Engineer: The target is the polyhydroxyalkanoic acid system protein from Bradymonadaceae: MADITIRRAHGMDHAEAKDKVHQIVDDLDYVDTAKWNGDGTKADIKGKGFKGDVAVTDTELVVNINLKLFAKPLKGKIEDQINKRMDSYFA

The starting antibody Fv, numbered sequentially along each chain, is: VH: EVKLEESGGGLVQAGGSMKLSCVASGFTLKNFDMNWVRQSPEKGLEWVAEINSGNGVTATHYAESVKGRFSISRDDSRSTVYLQMNNLRAEDTGIYYCTRDGDYNSDDFLYWGQGTSVTVSS VL: DIVLTQSPASLAVSPGQRATISCRPSESLDDGPLNVLNWFQQKPGQPPKLLIYATSYLFSGVPARFTGSGSGTDFSLNIHPMEEDDIAMYFCQQDVRSTETFGGGTKLEIK

Analyst: All structures and binding effects here are computed, so however plausible, they remain unmeasured.

Engineer: What happens with Y to W at position L:53 and F to G at L:59, both in the light chain?

Analyst: The variant ranks lower, so the parent sequence stays. Framework residue L:Y53 lay against the target's L69, F70 and P73, and L:F59 in CDR-L2 against L69. Enlarging one ring and deleting the other may spoil that hydrophobic fit, but the variant has no reliable pose to show it.

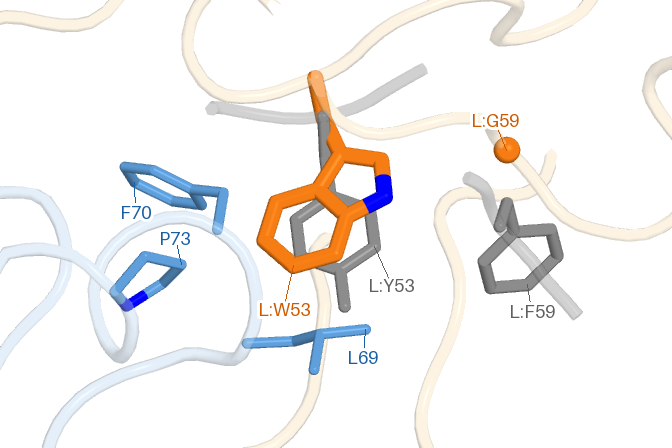
Y to W at L:53 and F to G at L:59 near L69, F70 and P73, with old side chains gray, new ones orange and target residues blue. The close-ups each come from a single predicted structure, whose polar contacts are dashed; only those that persist from model to model count as bonds in the text.

Engineer: And in the heavy chain, G to Y at H:54 with D to E at H:101?

Analyst: Predicted affinity is higher, and this becomes the parent sequence. In CDR-H2, glycine made no lasting contact, whereas H:Y54 lies across the target's D44, I45, K46 and K51 and hydrogen-bonds to the G52 backbone. In CDR-H3, the longer H:E101 keeps the salt bridge to K68 and also reaches K48. Either swap could account for the gain.

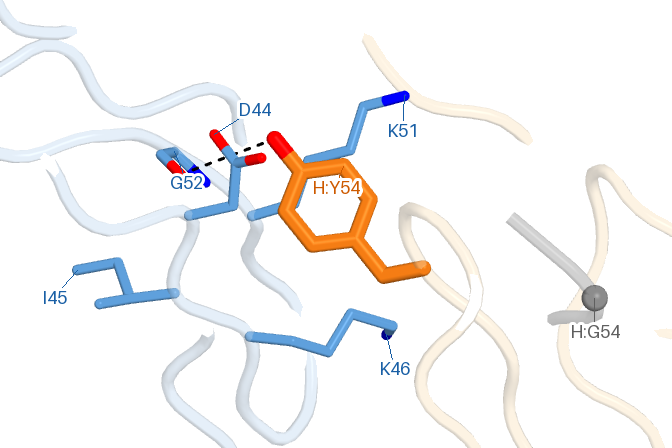
G to Y at H:54 beside D44, I45, K46, K51 and G52, with the old binder overlaid on the new pose.

Engineer: How about D to Y at H:33, G to Y at H:102, Y to D at H:104 and P to V at L:33?

Analyst: That scores far below the parent sequence. H:D33 paired with the target's K46 and K68, H:Y104 covered F50, K51 and N66 through K68, H:G102 grazed K68, and L:P33 touched Y30, I78 and Q81. Losing the first's charge and the second's ring looks costly, but no dependable pose emerges to check this.

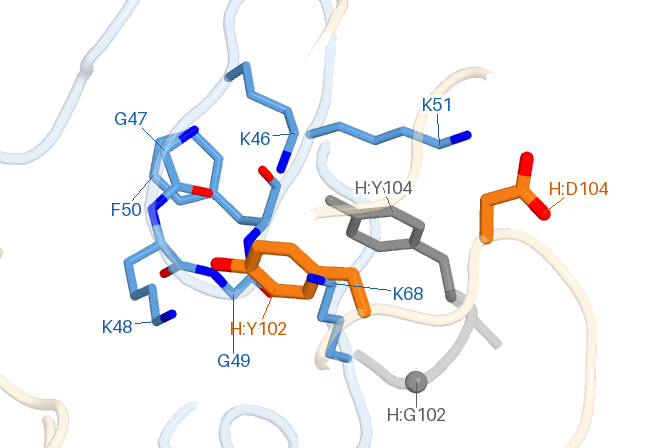
Y to D at H:104 and G to Y at H:102 near K46 through K51 and K68, with the variant overlaid on the earlier pose.

Engineer: What of Y to F at H:104 with N to K at L:35?

Analyst: Computed binding is about unchanged, and neither swap is kept. H:F104 loses the hydrogen bond to K46 but covers the same surface, suggesting that the ring matters more than its hydroxyl. Either residue at L:35 only brushes the target's L74.

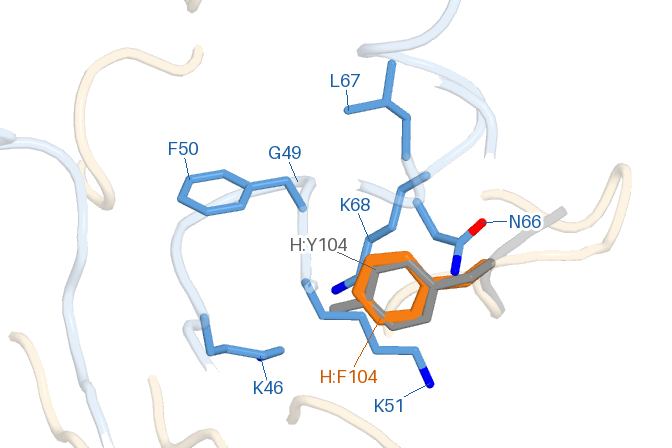
Y to F at H:104 among K46, F50, K51 and N66 through K68.

Engineer: And D to G at H:103 with S to K at L:98?

Analyst: This ranks higher, and both swaps carry forward. H:D103 only skimmed K68, while glycine forms a backbone-to-backbone hydrogen bond with the target's L69, perhaps through added flexibility. In CDR-L3, L:K98 gives up serine's hydrogen bond to D32 but puts positive charge near D29 and D32. Their separate contributions are unclear.

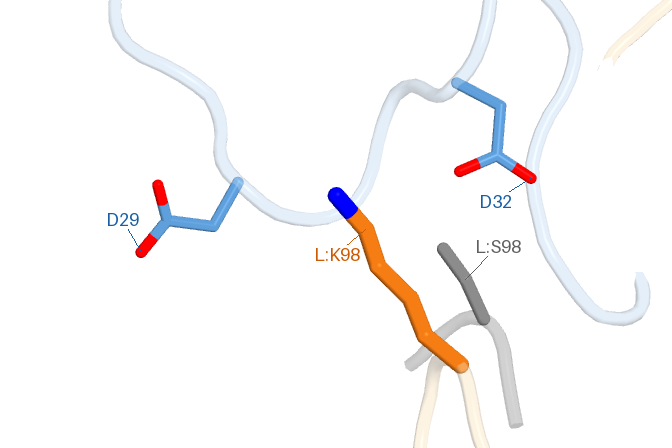
S to K at L:98 near the target's D29 and D32.

Engineer: What does Y to E at H:54 do, alongside R to Q at L:97?

Analyst: Computed binding goes down. H:E54 holds none of the tyrosine's contacts, and neighboring H:N52 and H:N55 lose hydrogen bonds to D32, K35 and D44. Glutamate lacks a broad ring and may be repelled by D44. L:Q97 also gives up arginine's contact with Y30, so the cost may be shared.

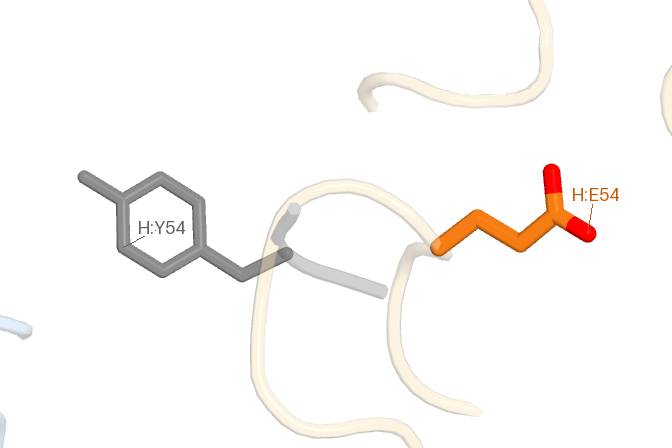
Y to E at H:54, with the old binder overlaid on the new pose.

Engineer: What about N to H at L:35 and Y to N at L:57?

Analyst: It ranks level with the parent sequence, which stays. L:H35 remains marginal to L74, and L:N57 still meets P73, so that contact seems not to need a ring.

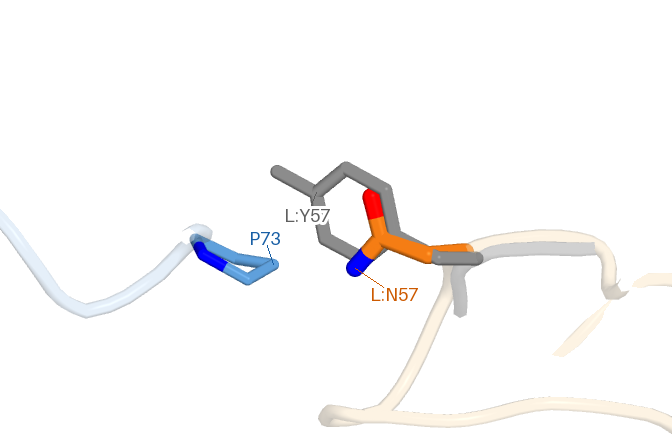
Y to N at L:57 beside the target's P73.

Engineer: And N to A at H:55 with D to L at L:95?

Analyst: Predicted affinity hardly moves, and neither is adopted. H:A55 rests against D44 but loses the hydrogen bonds to it and K35. L:L95 trades a salt bridge with K48 for hydrophobic contact with F70. The gains and losses may cancel.

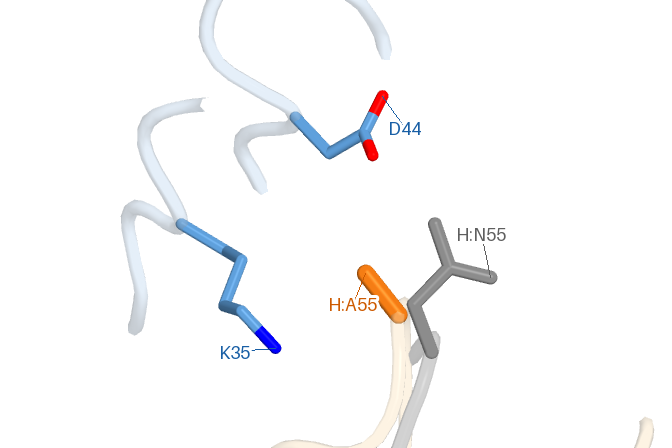
N to A at H:55 near the target's K35 and D44.

Engineer: How does A to S at H:59 fare with P to Y at L:33?

Analyst: It scores about the same, leaving the parent sequence in place. H:S59 gains a hydrogen bond to D32 as H:N52 loses its own. L:Y33 merely grazes Q81, where proline also met Y30 and I78, so the extra bulk adds no contact.

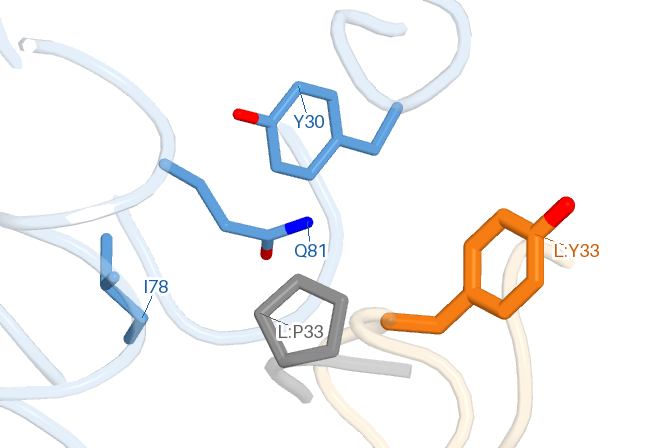
P to Y at L:33 near Y30, I78 and Q81.

Engineer: What about E to D at H:50 and Y to D at H:104?

Analyst: The pair is predicted to destabilize the complex. H:D50 still pairs with K48, though H:E101 no longer does. H:D104 gains a salt bridge to K51 but abandons F50 and N66 through K68. Since phenylalanine was tolerated there, the missing ring is the likelier cause.

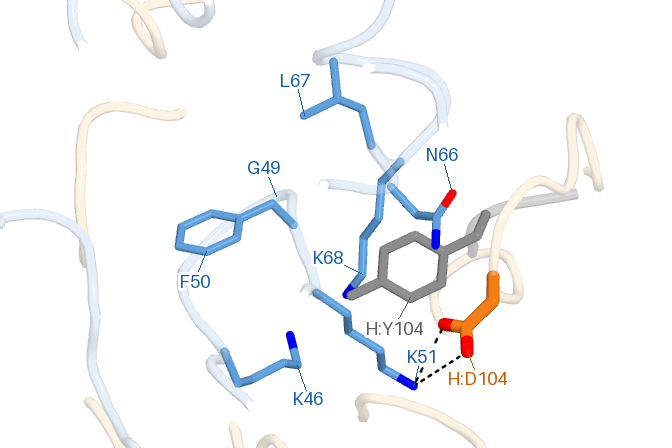
Y to D at H:104 among K46, F50, K51 and N66 through K68.

Engineer: And D to Q at H:33 with A to H at H:59?

Analyst: Predicted affinity is far lower. Neutral H:Q33 in CDR-H1 loses the salt bridges to K46 and K68, and H:H59 loses alanine's contact with D32. Contacts from H:N52 and H:Y54 also slip. The lost charge probably matters, though histidine's bulk may contribute.

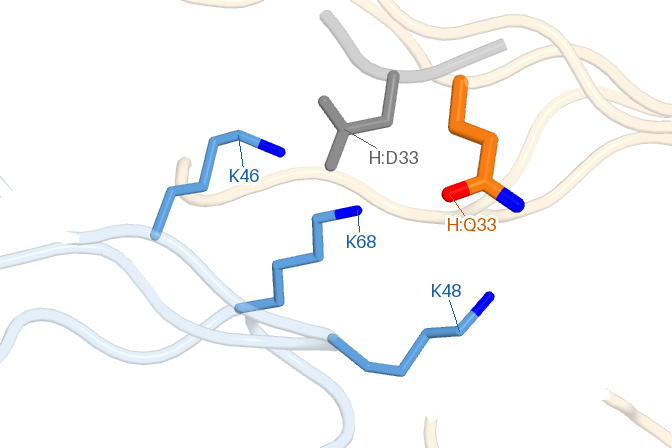
D to Q at H:33 near K46, K48 and K68.

Engineer: What comes of V to P at H:57 and Y to D at L:53?

Analyst: That variant ranks far lower. L:D53 keeps F70 but loses L69 and P73, and a charge is a poor match for this nonpolar patch. H:P57 keeps T33 but loses K35, and may distort CDR-H2, since H:Y54 also leaves D44 and I45.

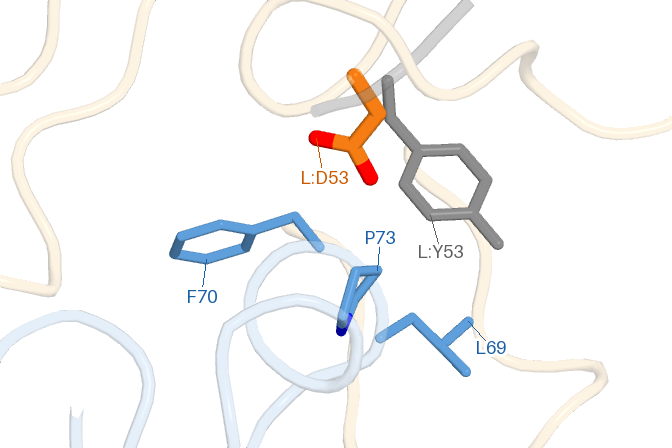
Y to D at L:53 beside L69, F70 and P73.

Engineer: How about D to E at H:33, Y to F at H:104, L to M at L:34 and A to Y at L:54?

Analyst: Computed binding goes down sharply. H:E33 keeps its charge but pairs with K48 and K68, leaving K46, which H:F104 also releases. L:M34 loses Y30 and F50 while finding G49 and A71, and L:Y54 shifts from P73 to L74. The phenylalanine was tolerated earlier, so suspicion falls on the other swaps or the combination.

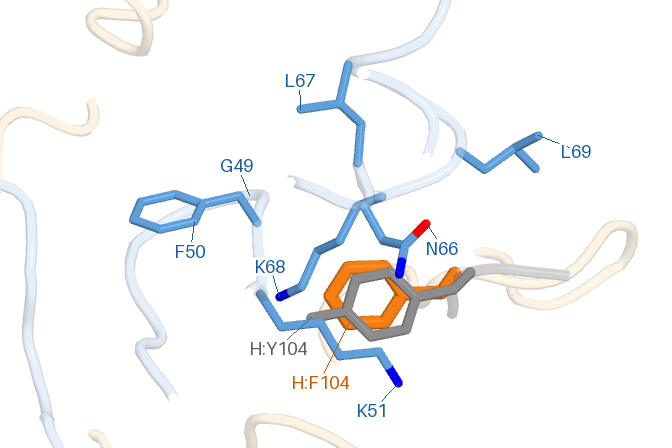
Y to F at H:104 near F50, K51 and N66 through L69.

Engineer: And S to E at H:53, D to K at L:31, T to A at L:55 and K to G at L:98?

Analyst: The ranking is essentially unchanged, and none is kept. L:31 and L:55 make no lasting contact before or after, H:53 still only skims K46, and L:G98 drops faint contacts with D29 and D32. This hints that the lysine contributes little here.

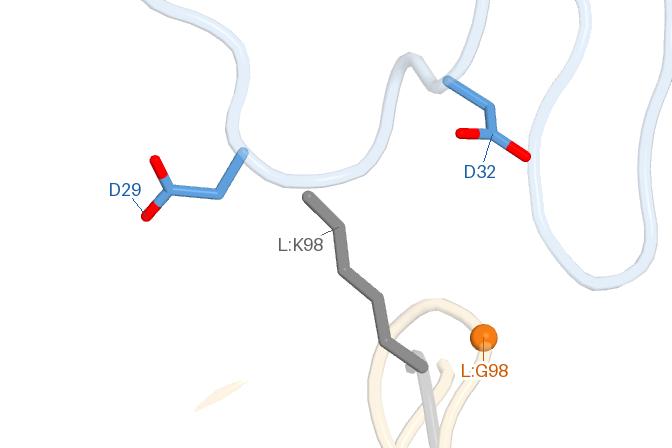
K to G at L:98 near the target's D29 and D32.

Engineer: What about N to E at H:105, P to V at L:33, Y to N at L:57 and D to L at L:95?

Analyst: This scores above the parent sequence and replaces it. L:V33 leaves Y30 and lies along the helix at K77, I78 and Q81. L:L95 again trades K48 for F70, L:N57 just brushes P73, and L:R97 gains a salt bridge to D29. H:105 makes no steady contact either way, though its new charge may suit the lysine-rich surface. The L:57 and L:95 swaps appeared earlier in neutral variants, and no single swap can take the credit.

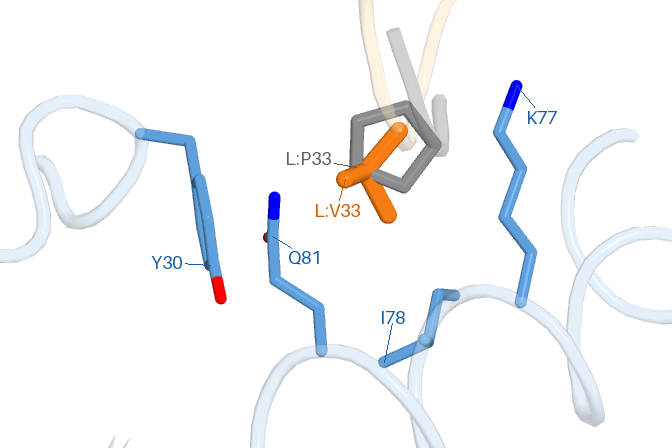
P to V at L:33 near Y30, K77, I78 and Q81.

Engineer: Which design is best overall?

Analyst: That last one, which ranks far higher than the start and has a confidently predicted interface. It carries H:Y54, H:E101, H:G103, H:E105, L:V33, L:N57, L:L95 and L:K98: VH: EVKLEESGGGLVQAGGSMKLSCVASGFTLKNFDMNWVRQSPEKGLEWVAEINSYNGVTATHYAESVKGRFSISRDDSRSTVYLQMNNLRAEDTGIYYCTREGGYESDDFLYWGQGTSVTVSS VL: DIVLTQSPASLAVSPGQRATISCRPSESLDDGVLNVLNWFQQKPGQPPKLLIYATSNLFSGVPARFTGSGSGTDFSLNIHPMEEDDIAMYFCQQLVRKTETFGGGTKLEIK

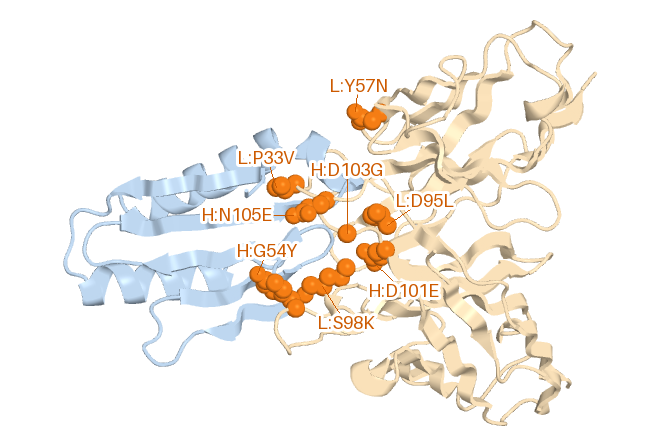
The final complex, with the target pale blue, the binder pale orange and side chains differing from the start as orange spheres.

Engineer: So what does this target want from a binder?

Analyst: The predictions favor acids facing its K46, K48 and K68: aspartate at H:33 and glutamate at H:50, H:101 and L:100. They favor aromatic rings at H:54 and H:104, spread over the neighboring strands. The patch at L69, F70 and P73 suits L:Y53, L:F59 and L:L95, while the helix around I78 suits aliphatic L:V33 and L:L34. L:R97 and L:K98 complement D29 and D32, though the lysine appears optional.

Although swaps were never tested alone, the predictions argue against putting acids in place of the rings at H:54, H:104 or L:53, and against altering H:D33, even to glutamate. Changes at peripheral positions such as L:31, L:35 and L:55 seem to offer little.